# Fitting a Minibinder to the Strands of a Bacterial DUF3791 Protein

A binding site built largely from β-strands poses a mixed chemical problem: exposed backbone needs hydrogen-bond partners, aromatic side chains need cover, and the acidic groups among them must be accommodated. The target here, a bacterial DUF3791 domain-containing protein, presented such a surface to a 63-residue minibinder. All structures and outcomes described below were computed, and none was measured in a laboratory.

Target sequence: MKEKGYDVRMLYMVTTKETRHIKTLHDESATKIVKFIKRAIQKGQLRFLDCCFGEQEEYGLTIHANETYASVFIHDAIKQRTYDYCNKKYGNDMTEVLLFGYDFCKACLCEDKDILFDIIIYFFETGRVNEKYEWYETDLS

Starting binder: GYKPLTPFEQQRNTLYYHWEIVFRGLEREADKTGDKELADRVDDLKYDAYLEVKKIVKELEKQ

Co-folded model of the target and the binder:
Amino acid sequence: MKEKGYDVRMLYMVTTKETRHIKTLHDESATKIVKFIKRAIQKGQLRFLDCCFGEQEEYGLTIHANETYASVFIHDAIKQRTYDYCNKKYGNDMTEVLLFGYDFCKACLCEDKDILFDIIIYFFETGRVNEKYEWYETDLS
Amino acid sequence: GYKPLTPFEQQRNTLYYHWEIVFRGLEREADKTGDKELADRVDDLKYDAYLEVKKIVKELEKQ
């Protein structure tokens, strides 16, 4: 049996249980946890995901979601930059959507569950933003 | 690729970034204790702080 680990620590929440799930993906259960998150995304059950990559936790990914939409936020403390997913089809739509208790602008929301998982797994592997998608970039420096 | 932000949007995102980072740290420390009541208090504080940041963002938008 081949175990796949990642250099991430994460917390996630789903609707099927109102409890926090805190996982470290260095260990032997990483494959099961990743499968669970993928299934939760496909079922529209993921509500919150917060994870850190790196020994100094210099890279972070945060997702707020409902059954349809997800806000994806990535920060890079080394470059002093943050990234918010950009949904080209909504343009400058300033409509706000409630995701896990917080309001987000529709122009920043991912509704494609395959894209959402692809972004997450790329972050688990690299700690970085997946540049094949579009992002709003904020310079913190 | 990357999309440019207006000066206002840049300022707004910077404010929300700092709110997020502070509360990520607090949430993580509270979760380490295993004390659900403490974690709930941090969640409440995070939301109250969000409302204040949102007010500031709205004020800046009017400039």

In the starting model, the binder's short N-terminal strand paired with the backbone around target W135. Its first helix ran from target T138 past H75 to D50, and its second lay against target Y102. Each round mutated the incumbent, the best design so far.

## Round 1. E20T and R24V

Together, E20T and R24V left computed binding essentially unchanged. In the first helix, E20 had sat near the like-charged target D50, whereas threonine packed against target T62 and F73. Valine still touched D50 but gave up arginine's salt bridge to it and hydrogen bonds to target T62 and H75. Relief of repulsion may have offset those losses. Neither mutation was kept.

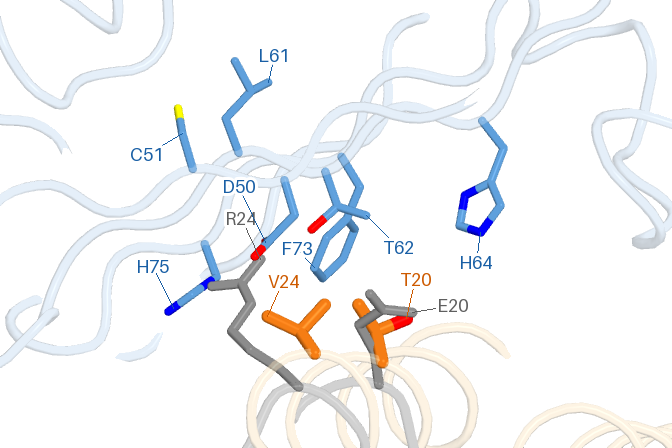
R24V and E20T near target D50, T62, F73 and H75, with old side chains gray, new ones orange and target residues blue. The close-ups each come from a single predicted structure, whose polar contacts are dashed; the discussion ignores those that don't recur across predictions.

## Round 2. Q10T, T14M and R28P

The combination of Q10T, T14M and R28P was predicted to weaken binding and was discarded. Binder Q10 had hydrogen-bonded to the backbone of target D139, T14 had touched target L140, and R28 had formed a salt bridge with target E57. The variant could not be placed reliably. Proline may have disturbed the first helix, although its effect was not isolated.

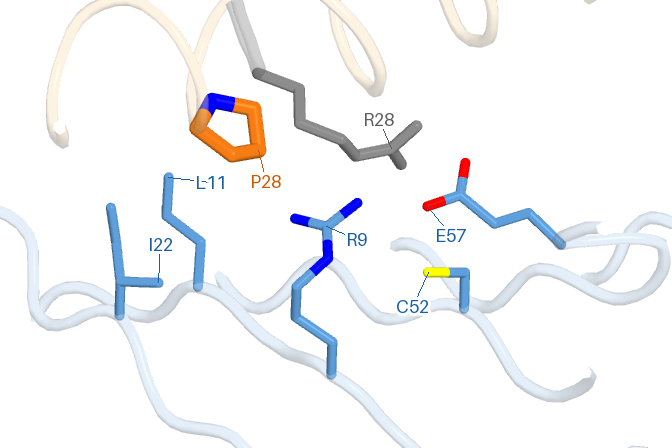
R28P beside target R9, C52 and E57.

## Round 3. Q10W, Y17M and W19F

Computed binding went down with Q10W, Y17M and W19F, so the incumbent stood. Binder Y17 had rested against target H75, T82 and L140, and W19 against target Y102. Reshaping these aromatic contacts while replacing the hydrogen-bonding Q10 plausibly spoiled the fit, but the new arrangement was too uncertain to interpret.

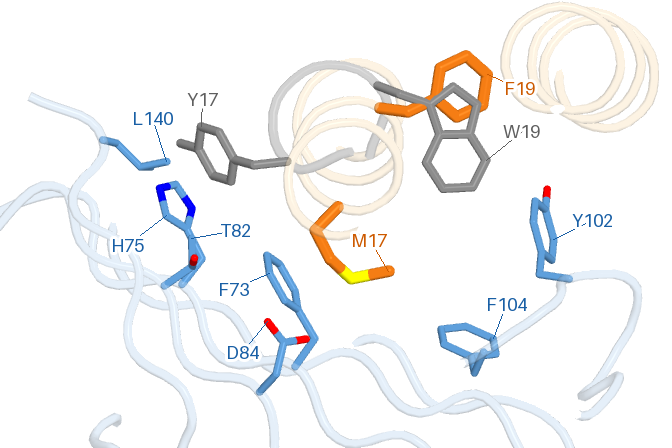
Y17M and W19F with target H75, T82, Y102 and L140.

## Round 4. R24P

R24P alone sent computed binding sharply down and was rejected. Arginine had engaged target D50, T62 and H75, and no dependable binding mode emerged with proline. Since valine had been tolerated here alongside E20T, lost contacts may be only part of the explanation: proline lacks the amide hydrogen needed within a helix.

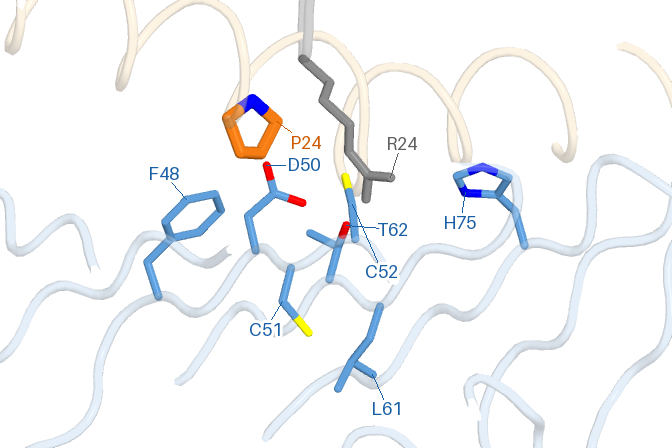
R24P laid onto the incumbent's pose, near target D50, T62 and H75.

## Round 5. Y17E and Y50F

Y17E with Y50F was predicted to weaken binding greatly, and both were dropped. The first put a charge where a ring had covered target H75, T82 and L140. The second removed the hydroxyl that had bonded to the backbone of target D103. Either could have been costly, and the model offered no trustworthy placement to distinguish them.

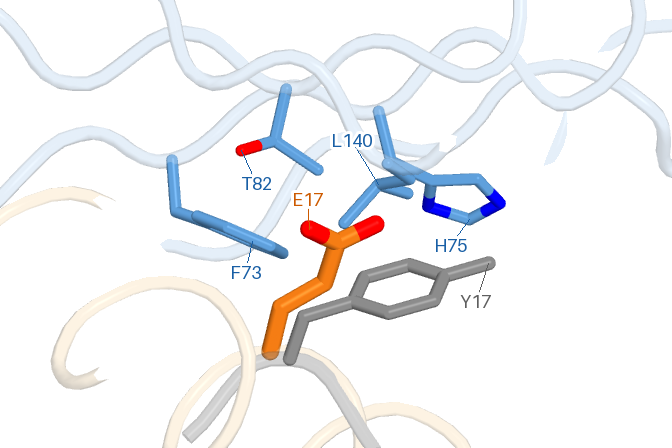
Y17E superimposed on the incumbent's pose, with target F73, H75, T82 and L140.

## Round 6. Q10M and Y50V

Pairing Q10M with Y50V lowered computed binding, leaving the incumbent in place. Neither new side chain could supply the original hydrogen bonds to the target backbone, at D139 and D103 respectively, and valine offered less surface for target Y102. These were plausible causes only, as the variant's position was unresolved.

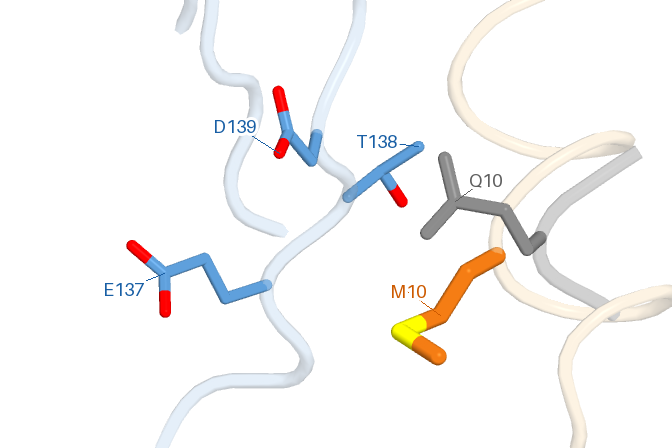
Q10M laid onto the incumbent's pose, beside target E137, T138 and D139.

## Round 7. P4A

P4A made no appreciable difference to predicted binding and was not adopted. Neither residue made steady contact with the target from this loop between the binder's strand and first helix, and proline's rigidity appeared dispensable.

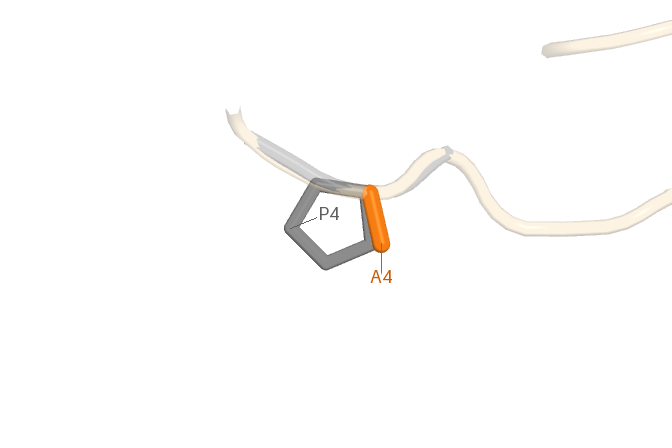
P4A, with no target residue close enough to draw.

## Round 8. R24S and Y50N

Computed binding fell steeply under R24S and Y50N, which were set aside. The shorter side chains probably could not reproduce arginine's salt bridge to target D50 or tyrosine's packing against target Y102, loosening both helices at once. No reliable complex was available to confirm this.

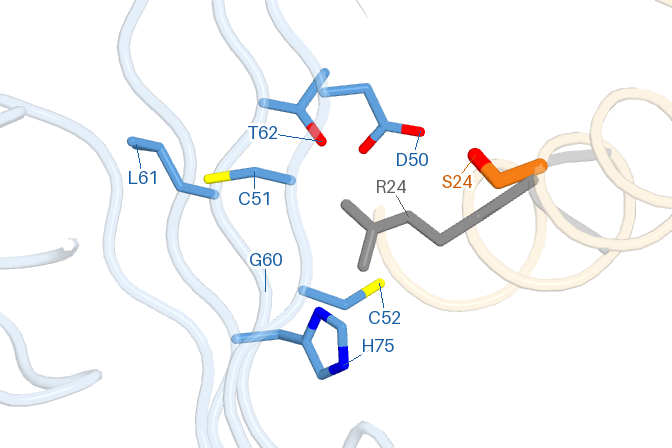
R24S overlaid on the incumbent's pose, near target D50, T62 and H75.

## Round 9. K3N, L5R and R28P

K3N, L5R and R28P together were predicted to weaken binding severely and were not retained. Binder K3 had lain against target C86 and Y136, and L5 against target Y136 and T138. Their replacements could not be located with confidence. A charge in leucine's place, a helical proline and loss of the bridge to target E57 were all possible causes.

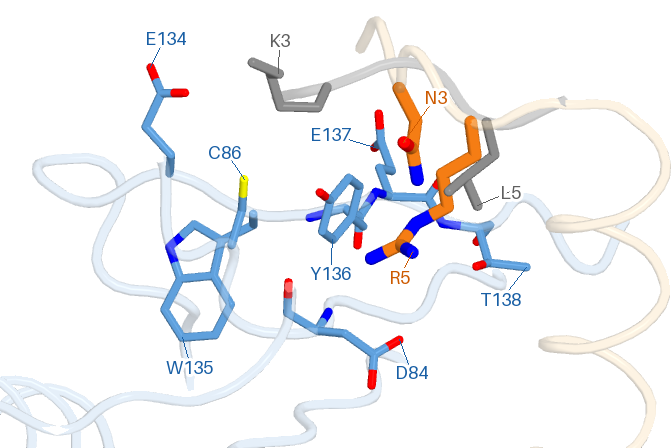
L5R and K3N laid onto the incumbent's pose, with target C86, W135, Y136 and T138.

## Round 10. E27F

E27F was predicted to strengthen binding, and the variant became the incumbent. This first-helix glutamate had been close to target D50, whereas phenylalanine packed against target Y12. The gain could reflect removal of repulsion, added nonpolar contact, or both.

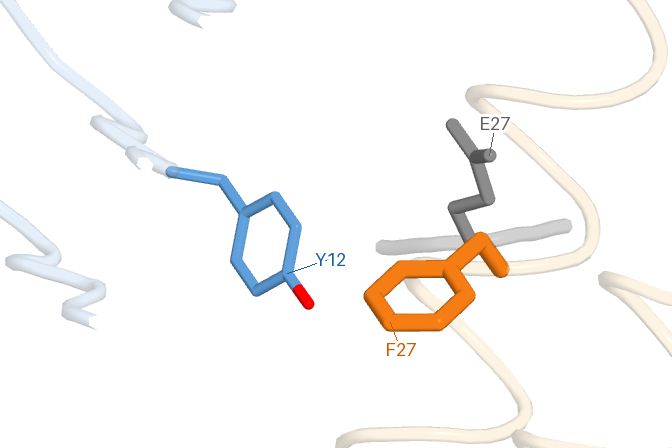
E27F beside target Y12.

## Round 11. Y2F and E20R

With Y2F and E20R, computed binding went up, and both were carried forward. Binder F2 lost tyrosine's hydrogen bond to target E131 but kept its packing partners and added target V129. Binder R20 lay against target F73 and removed another negative charge near target D50, although binder R24 lost its hydrogen bond to target T62. The two mutations' contributions were not separated.

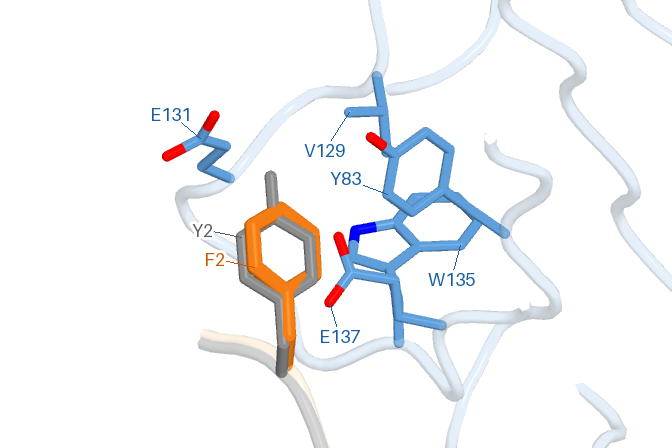
Y2F among target Y83, V129, E131, W135 and E137.

## Round 12. F2K, F27R and R28S

F2K, F27R and R28S drove computed binding far down and were rejected. The binder shifted, and K2 only grazed target E134 and W135. Binder F27, by then against target M13, became an arginine close to the positive target R9, while S28 lost the bridge to target E57. Binder Y17 also left target F73. Poorer packing and mismatched charge probably acted together.

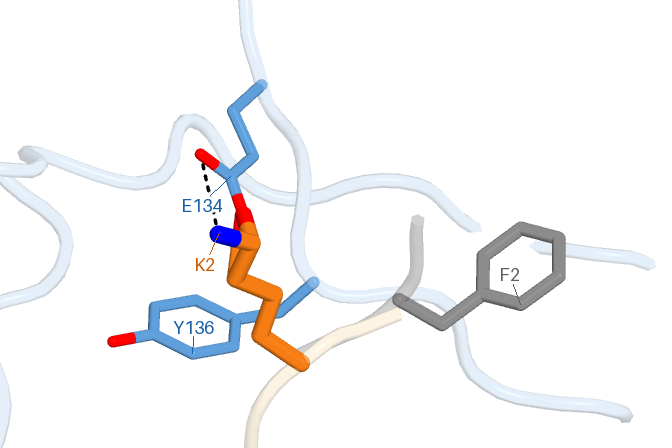
F2K near target E134 and Y136, with the old binder laid onto the new pose.

## Round 13. G1S

Predicted binding held steady with G1S, and glycine was retained. Both residues hydrogen-bonded to target E131, Y133 and W135 through backbone atoms, which presumably made a small side chain immaterial.

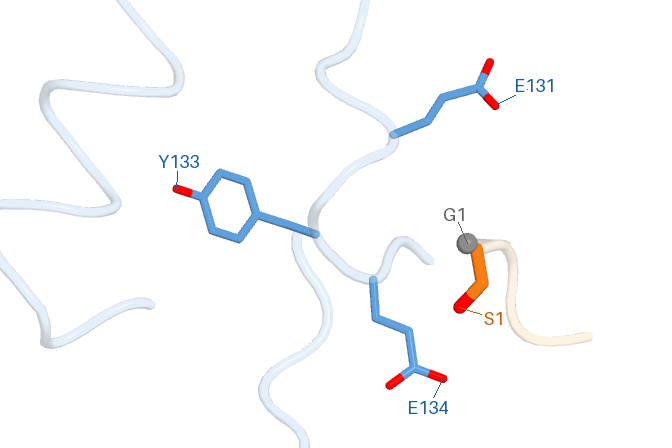
G1S beside target E131, Y133 and E134.

## Round 14. K46R

K46R left computed binding about level, so the incumbent remained. In the second helix, lysine had only brushed target F48 and Y102, whereas arginine packed against the former and hydrogen-bonded to the latter. Other contacts appeared along the first helix, while binder F27 lost target M13. The richer contacts did not translate into a predicted gain.

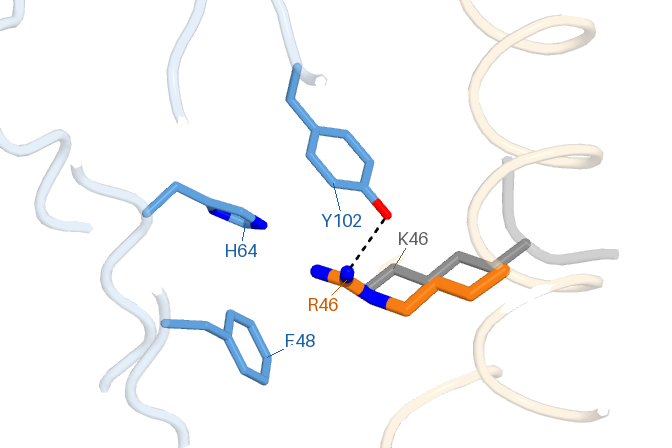
K46R with target F48, H64 and Y102.

## Round 15. D31E, D43M and K46R

Combining D31E, D43M and K46R raised computed binding and produced a new incumbent. Binder position 31 traded a salt bridge with target K23 for a hydrogen bond to target T24. Binder D43 had scarcely reached target H21, but methionine settled against target I22 and F48. R46 also met F48 and hydrogen-bonded to target H64 and Y102. Because K46R alone had been neutral, the gain apparently required at least one of the other mutations.

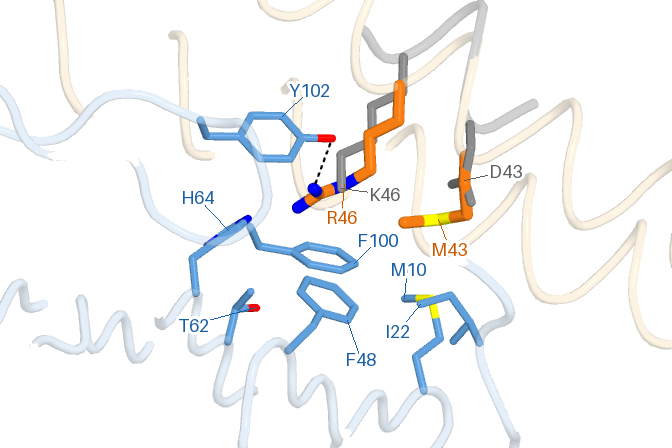
K46R and D43M with target I22, F48, H64 and Y102.

## Round 16. R20M and Y50R

A large drop in computed binding followed R20M and Y50R, and neither was kept. Binder M20 retained target T62 but lost target F73. Binder R50 touched target G101 and Y102 without tyrosine's hydrogen bond to the D103 backbone, and binder W19 lost Y102. New contacts from binder R46 and Y47 evidently did not compensate.

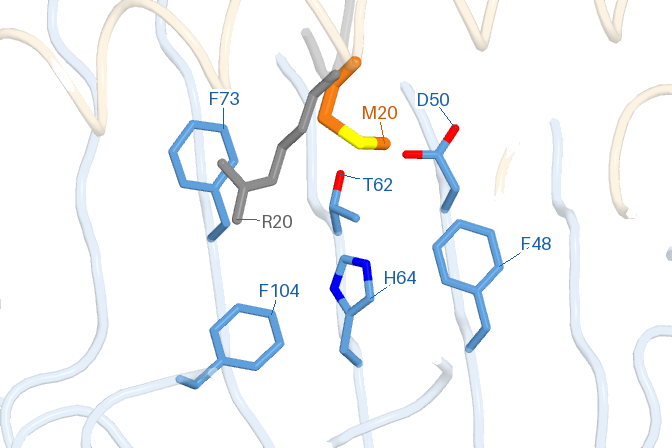
R20M near target D50, T62 and F73.

## Round 17. F2Y and R46K

The reversions F2Y and R46K were predicted to weaken binding greatly, and the incumbent was preserved. Binder Y2 regained its hydrogen bond to target E131 but lost target V129, while K46 gave up the hydrogen bonds to target H64 and Y102 and hardly reached F48. Given round 14, these changes did not fully explain so large a loss. Arginine may have mattered more once binder M43 was present.

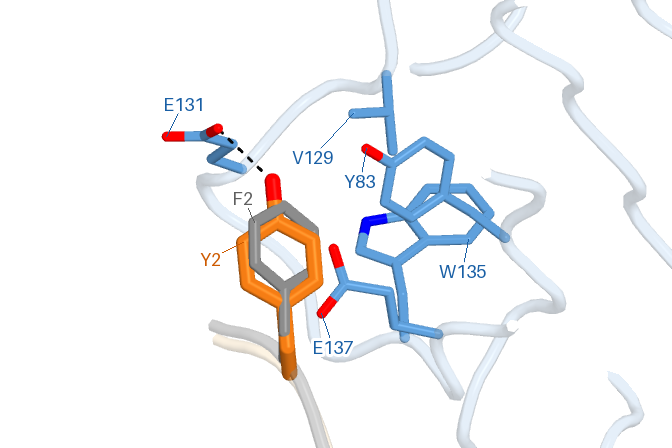
F2Y among target Y83, V129, E131 and W135.

## The final design and what the predictions favor

The best design came from round 15 and carried Y2F, E20R, E27F, D31E, D43M and K46R. Its predicted binding was far stronger than that of the start, and its interface was modelled with confidence.

Final binder: GFKPLTPFEQQRNTLYYHWRIVFRGLFREAEKTGDKELADRVMDLRYDAYLEVKKIVKELEKQ

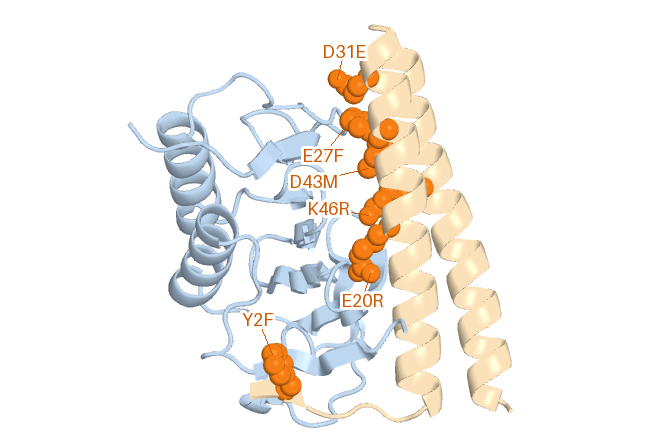
The final complex, with the target pale blue, the binder pale orange and side chains that differ from the start as orange spheres.

The predictions favor a binder strand paired with the backbone around target W135, with phenylalanine at position 2 reaching target V129. Along the first helix, they favor hydrogen-bonding Q10 and N13, an aromatic Y17 against target H75, and arginines at 24 and 28 opposite target D50 and E57. Phenylalanine is preferred to glutamate at binder position 27, the only gain traced to a single mutation. The other preferences, including arginine at binder position 20, rest on grouped mutations or modelled contacts.

On the second helix, the favored combination places nonpolar M43 and long, hydrogen-bonding R46 against target F48, with Y50 covering target Y102 and reaching the D103 backbone. The predictions argue against prolines within the first helix, acidic side chains near target D50, and charged replacements for the binder's aromatic residues at positions 2, 17, 27 and 50.